Reshaping a minibinder against a Hyphomonas thioesterase

The surface covered by this binder had two parts: an exposed strand near the target's N-terminus, and a neighbouring helical face rich in aromatic residues. The target was a PaaI family thioesterase from Hyphomonas, and the binder was a 91-residue miniprotein.

Target sequence: MRTGMWVLDRHCNGMGFLHGGMTCSFSDSALAWAVWSVTGKMSVTLKLTMEFMDIVREGTWLEAHPEVTLVDGDMVHVTAQLIKADGGIAARADAIFRTLRRKS

Starting binder: SKYEILVVNFDDDGKPVMAAARHGDKVSVYAVSVDGDKVSAKEVGEFKPSDSPADVFALANSSAPAVRNFSAQDVDDELIAKLQDVYERYR

Structure prediction before any mutation:
Amino acid sequence: MRTGMWVLDRHCNGMGFLHGGMTCSFSDSALAWAVWSVTGKMSVTLKLTMEFMDIVREGTWLEAHPEVTLVDGDMVHVTAQLIKADGGIAARADAIFRTLRRKS
Amino acid sequence: SKYEILVVNFDDDGKPVMAAARHGDKVSVYAVSVDGDKVSAKEVGEFKPSDSPADVFALANSSAPAVRNFSAQDVDDELIAKLQDVYERYR
Repeated sequence: MRTGMWVLDRHCNGMGFLHGGMTCSFSDSALAWAVWSVTGKMSVTLKLTMEFMDIVREGTWLEAHPEVTLVDGDMVHVTAQLIKADGGIAARADAIFRTLRRKS
Repeated sequence: SKYEILVVNFDDDGKPVMAAARHGDKVSVYAVSVDGDKVSAKEVGEFKPSDSPADVFALANSSAPAVRNFSAQDVDDELIAKLQDVYERYR
């Protein structure tokens, strides 16, 4: 599984670079999708760690490539590389999610 | 172009399964399918989100469970062509 986004003007700072906060929001979404894909459960983020490695410009197609590394009860560990269309690595994300029960 | 693709979720086989796209002043969520390399899609939700990009991501994620129980609507051929291009380019 993976998630892709188009980096648009509204995602960028005044220099035309993807804002770090937007990278965090995108990563959170992509990692949650991976948790859903593996567990079939909705989840909440407990921890998100970002490593910013390169600038991402407006007009870039950006993909998150998540990997669930551990499922331990309701705790799910997941990592992702964020990769630009040219193959360059823009960032790395690591997160811990807690899965939620369906309505009781 | 009338459509602006915002987010695409892919399955383990590299096939798009969900997308969010702007059309005018609304954002819609689409269930996406690939059959024999041909992309099809159905609109499964419609939102008029704030300008905040984080709201778009939240909407796309909140629609993941709903993909299974949607009432499909026809989608414009332009959107299908854009999704087909994403599939061909990134598979």

None of these binders was made or tested, and every structure and binding effect here was computed. In the starting model, the binder's first strand paired with the target's backbone from R2 to W6, while its first helix lay across the target's M22, F26, W33 and W36. Each step modified the best design so far, the incumbent.

The first step was A64L, in the binder's first helix, and its predicted affinity was higher than that of the starting design. Alanine had reached only the target's W33, whereas leucine also met W36 and M42. The longer side chain probably filled spare room in this hydrophobic patch, and the variant became the incumbent.

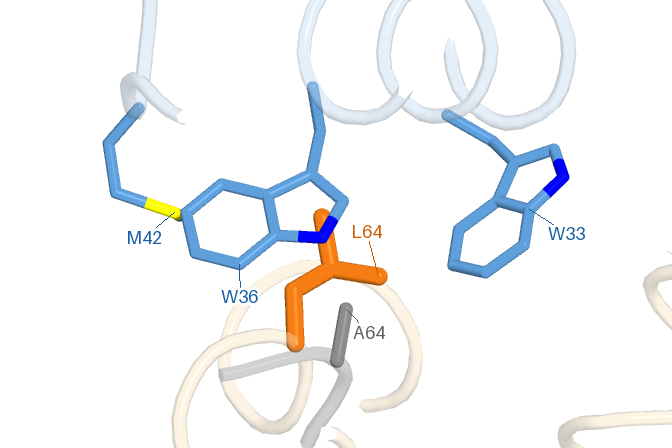
A64L beside the target's W33, W36 and M42, with the old side chain in gray, the new one in orange and target residues in blue. Here and below, any dashes link polar atoms that lie close in one sampled model; the text counts only contacts that most of the models share.

The binder bearing G14A was predicted to stick about as well as the incumbent. This loop position only grazed the target's R2, with or without the added methyl group, and glycine stayed.

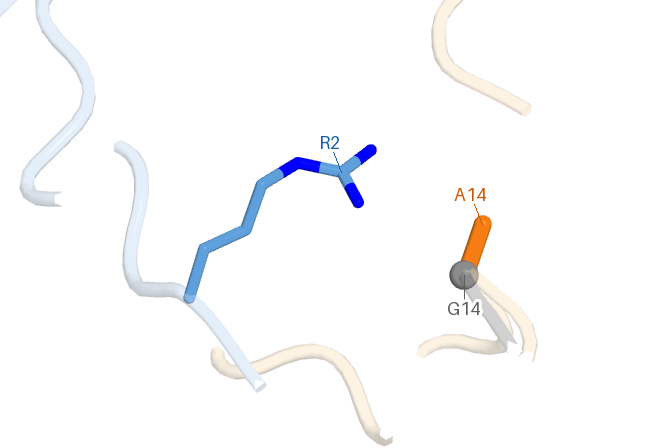
G14A with the target's R2.

Judged against the incumbent, F10V diminished predicted binding. Valine kept the first strand's backbone pairing with the target's R2, but gave up phenylalanine's packing against R2 and W61 and its hydrogen bond to W33. Strand pairing alone apparently could not make up for the ring.

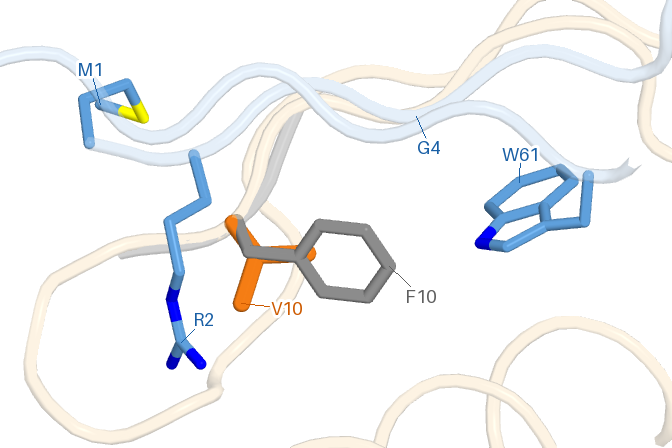
F10V with the target's M1, R2, G4 and W61.

For the D12E variant, computed affinity stayed roughly level. The loop aspartate had hydrogen-bonded to the backbone of the target's M1, and glutamate rested against that residue instead. The trade seemed even, and it was not adopted.

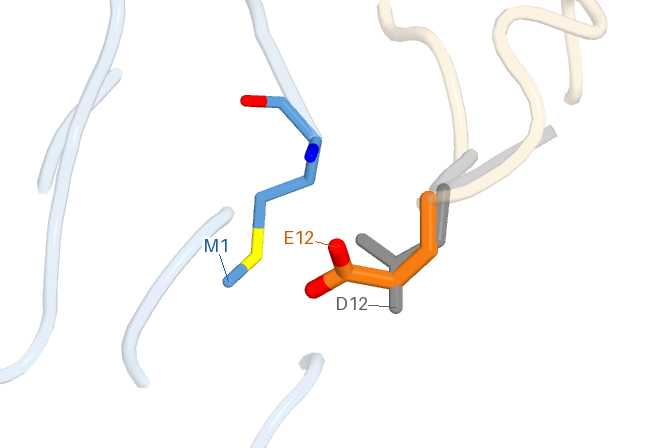
D12E with the target's M1.

With V8T on the binder, predicted affinity decreased. The strand's backbone still bonded to the target's G4, but the side-chain contact with W61 disappeared. Threonine has nearly the shape of valine, so the likely trouble was a polar hydroxyl where the tryptophan favored a methyl.

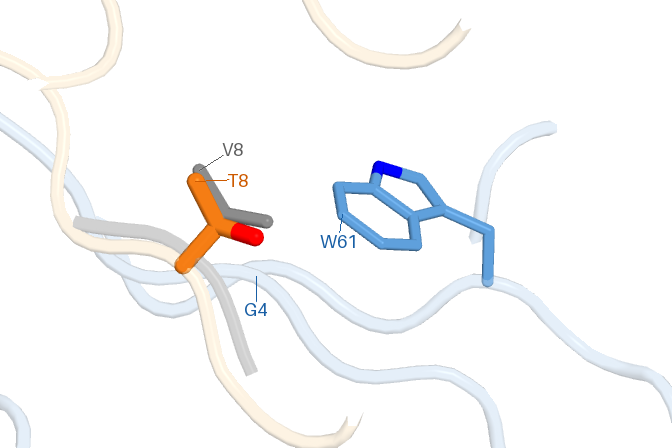
V8T with the target's G4 and W61.

The next step combined R22Y, N61P and R91W, and modelled affinity was lower than the incumbent's. Tyrosine replaced a positive charge near the target's R10 and leaned on L8 and R10, while the terminal tryptophan found no lasting partner. Proline touched the target's A32, W33, W36 and M42 but gave up asparagine's hydrogen bonding to S29. It may also have strained the binder's helix, though no single substitution could be blamed.

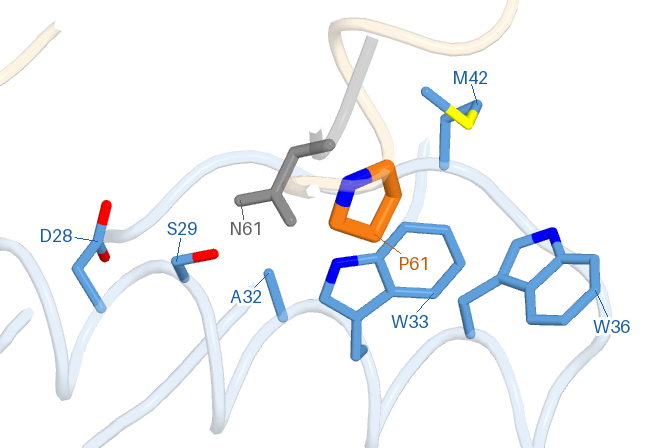
N61P with the target's D28, S29, A32, W33, W36 and M42.

The binder bearing P65V was expected to hold the target less well than the incumbent. Valine met the target's W36 and M42 just as proline had, so local contacts did not explain the result. Losses elsewhere, including that between the binder's P53 and the target's R10, suggested that the helix had settled differently.

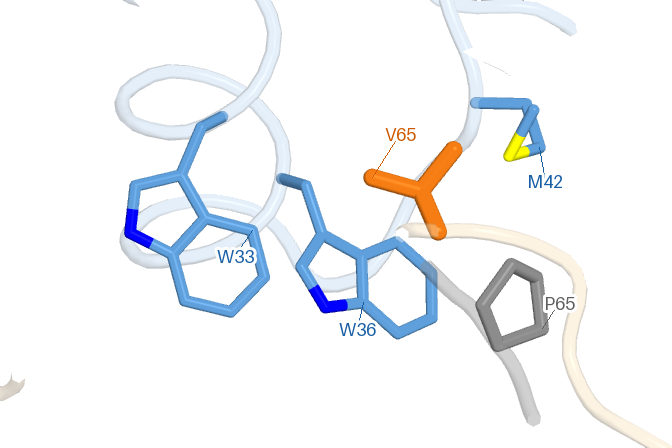
P65V with the target's W33, W36 and M42, the old binder overlaid on the new pose.

Set against the incumbent, P53A weakened predicted binding. Proline, in the first helix, had nestled against the target's R10, H11 and M22, and alanine retained only M22. The ring probably supplied surface that a methyl could not.

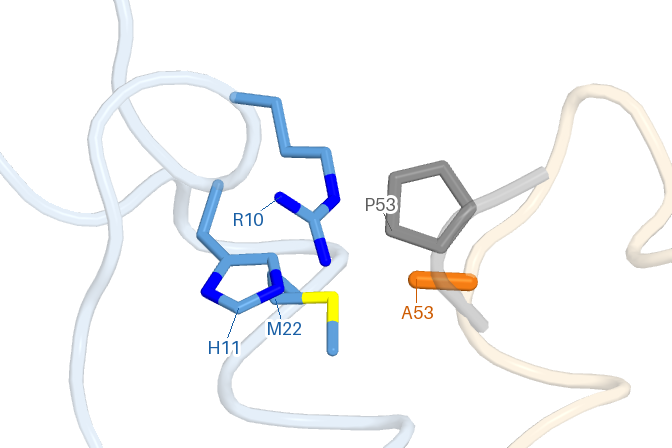
P53A with the target's R10, H11 and M22.

For the variant carrying N9H, R22E and Y90F, predicted affinity rose. Histidine kept the hydrogen bond to the target's T3 and the contact with W33, and added packing against T3. Glutamate, on the second strand, turned a like-charge encounter with the target's R10 into a salt bridge. Phenylalanine, in the second helix, preserved tyrosine's contacts with the target's R2, W6 and W61. The charge reversal was an appealing explanation, but it was never tried alone, and all three entered the incumbent together.

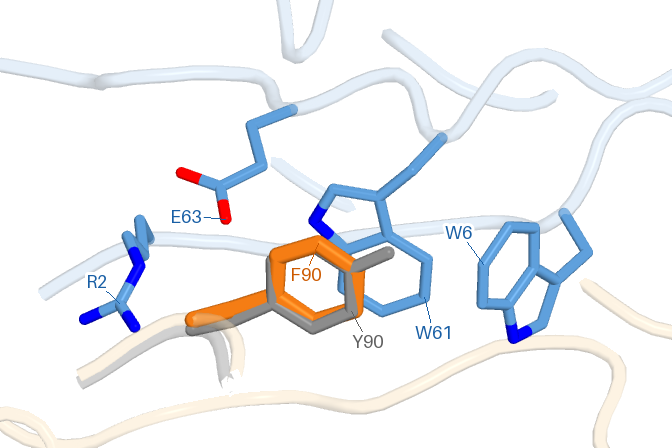
Y90F with the target's R2, W6, W61 and E63.

With V67L on the binder, computed affinity increased greatly. Valine had made no lasting contact from its place in the first helix, whereas leucine reached the target's W33. The binder's neighbouring R68 also came to lie against the target's R102. Extra reach apparently let this part of the helix engage the target, and the substitution was carried forward.

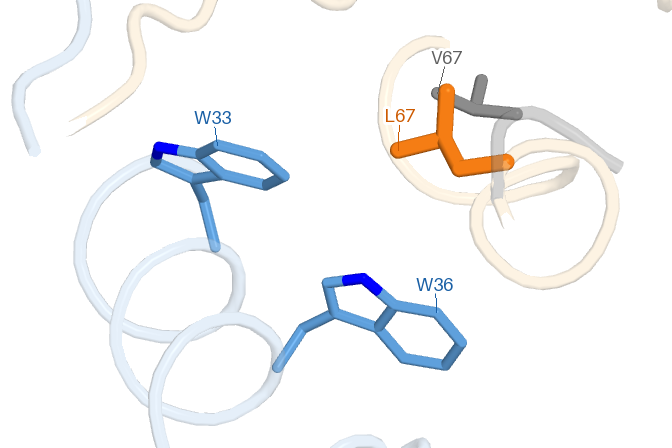
V67L with the target's W33 and W36.

The F57L, S62A and N69D variant had a lower predicted affinity than the new incumbent. Leucine still lay among the target's M22, S25, F26 and S29, but no longer reached M5. The alanine merely brushed the target's M42, and the aspartate stayed clear of the interface. A less complete fit at binder position 57 was a plausible cause, though it was not isolated.

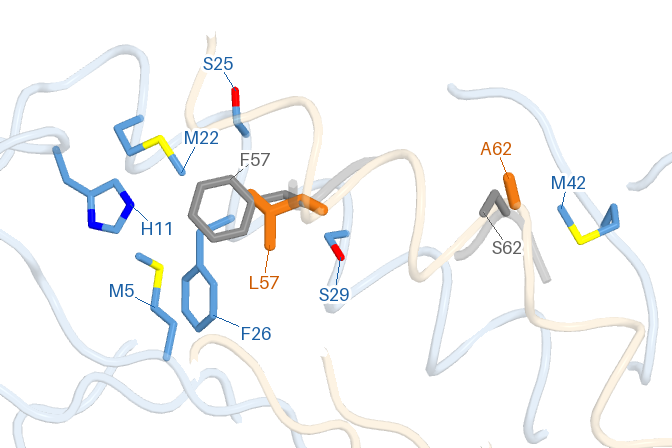
F57L and S62A with the target's M5, H11, M22, S25, F26, S29 and M42.

The binder bearing A31V, A54V and S62A was predicted to bind far worse than the incumbent. Of these positions only 54 had touched the target, at M22, and valine lost that contact. The binder's P53 also left M22, and its L6 lost backbone pairing with the target's W6. Added bulk at 54, or within the binder's sheet at 31, may have displaced the helix.

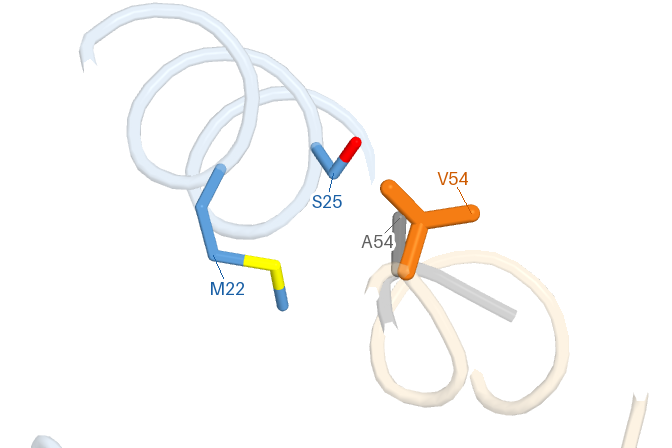
A54V with the target's M22 and S25.

Judged against the incumbent, F57Y sharply reduced predicted binding. Tyrosine held on to the target's M5 and M22 but lost S25 and F26, and the strand pairing at W6 also came undone. A hydroxyl is costly to bury without a partner, and together with the leucine variant this suggested a pocket closely matched to phenylalanine.

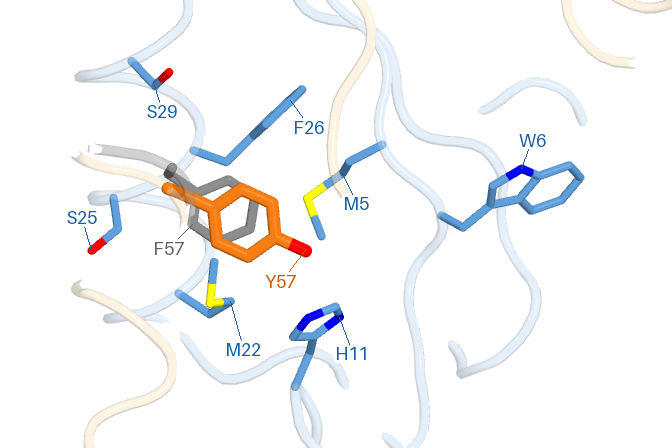
F57Y with the target's M5, W6, H11, M22, S25, F26 and S29.

For the S63N variant, modelled affinity was about unchanged, and serine was retained. Neither residue engaged the target from this helical position. The salt bridge from the binder's E4 to the target's R10 vanished at no apparent cost.

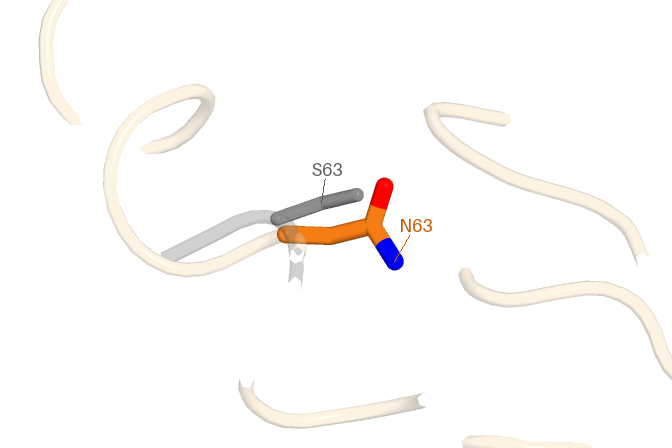
S63N, with no target residue near enough to draw.

With F10W, P65Y and R68T on the binder, predicted affinity dropped steeply. Tryptophan stayed on the target's R2 but, like valine earlier, lost W61. Tyrosine abandoned the target's W36 and M42. Threonine touched M42 but gave up arginine's contacts with W36 and R102 and its hydrogen bond to the backbone of G40. Both the strand and the helix suffered, so the blame could not be divided.

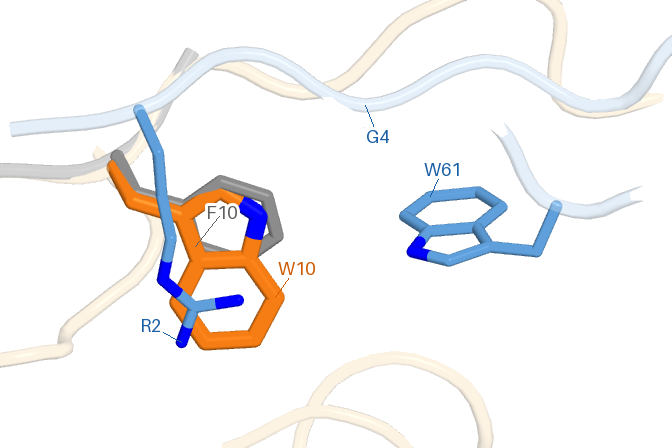
F10W with the target's R2, G4 and W61.

The D37G variant's computed affinity was much the same as the incumbent's, and it was not kept. This binder loop lay away from the target. The bridge between the binder's E4 and the target's R10 again proved dispensable in the model.

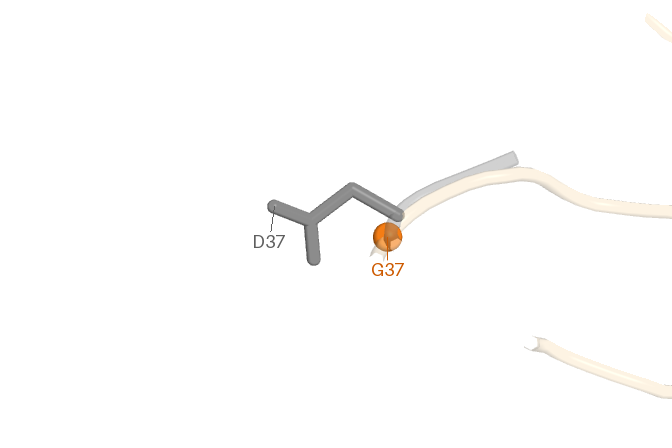
D37G, with no target residue near enough to draw.

The binder bearing L67Y was predicted to stick far less well than the incumbent. Tyrosine lost leucine's contact with the target's W33, and the binder's F10 and V17 lost their hold on that tryptophan too. If valine had been too short here, tyrosine seemed too bulky or too polar.

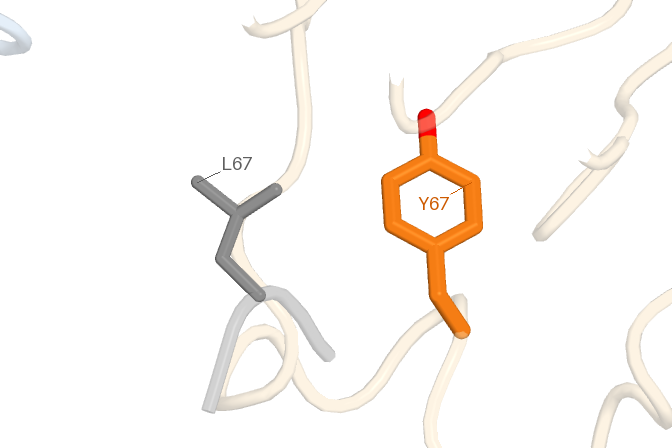
L67Y, the old binder overlaid on the new pose, with no target residue near enough to draw.

Relative to the incumbent, the combination of D11M, D12E and R91Y greatly diminished predicted binding. Methionine gained packing against the target's W33, but glutamate gave up the hydrogen bond to M1. Tyrosine made no lasting contact, and the binder's adjacent F90 lost its hydrogen bond to the target's R2. D12E alone had been neutral in an earlier incumbent, which cast suspicion on the other substitutions or on the combination.

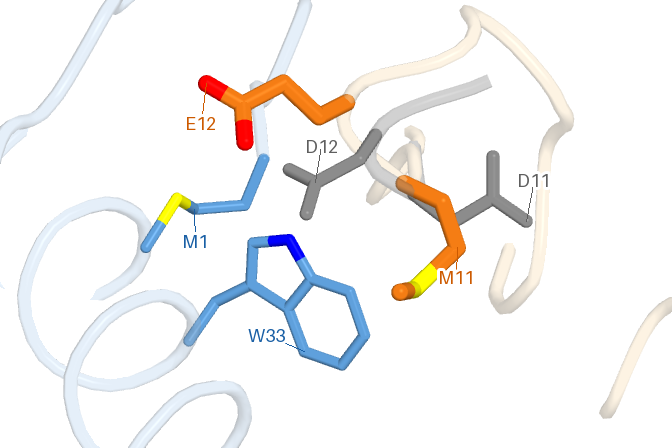
D11M and D12E with the target's M1 and W33.

The best design overall therefore carried N9H, R22E, A64L, V67L and Y90F. It was predicted to bind far better than the start, with a confidently modelled interface.

Final binder: SKYEILVVHFDDDGKPVMAAAEHGDKVSVYAVSVDGDKVSAKEVGEFKPSDSPADVFALANSSLPALRNFSAQDVDDELIAKLQDVYERFR

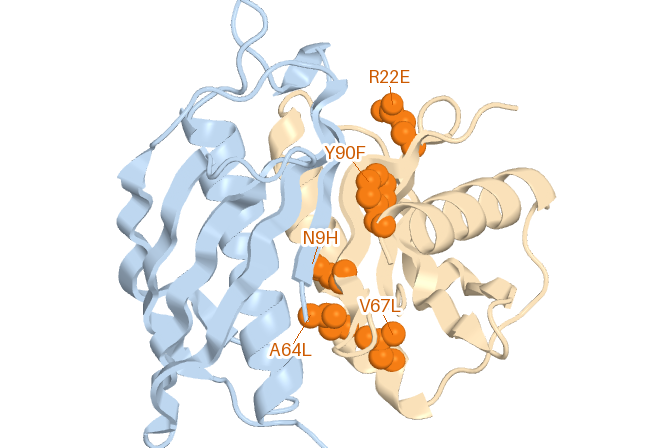
The final complex, with the target in pale blue, the binder in pale orange and side chains that differ from the start as orange spheres.

The predictions favored a binder that paired with the target's edge strand through L6, V8 and F10, with valine at 8 and phenylalanine at 10 covering the target's W61. Along the binder's helix, they favored proline at 53, phenylalanine at 57 in the pocket around the target's M22 and F26, and leucines at 64 and 67 against the target's W33, with proline at 65 beside W36 and M42. Support for the binder's H9, E22 and F90 came only as a group, as did that for keeping a small A54, a hydrogen-bonding N61 and a long R68. The changes to avoid were shrinking the binder's rings at 10 and 53, replacing P65 with valine, and putting hydroxyl-bearing side chains at 8, 57 or 67. Single substitutions at the binder's peripheral positions 12, 14, 37 and 63 made little predicted difference.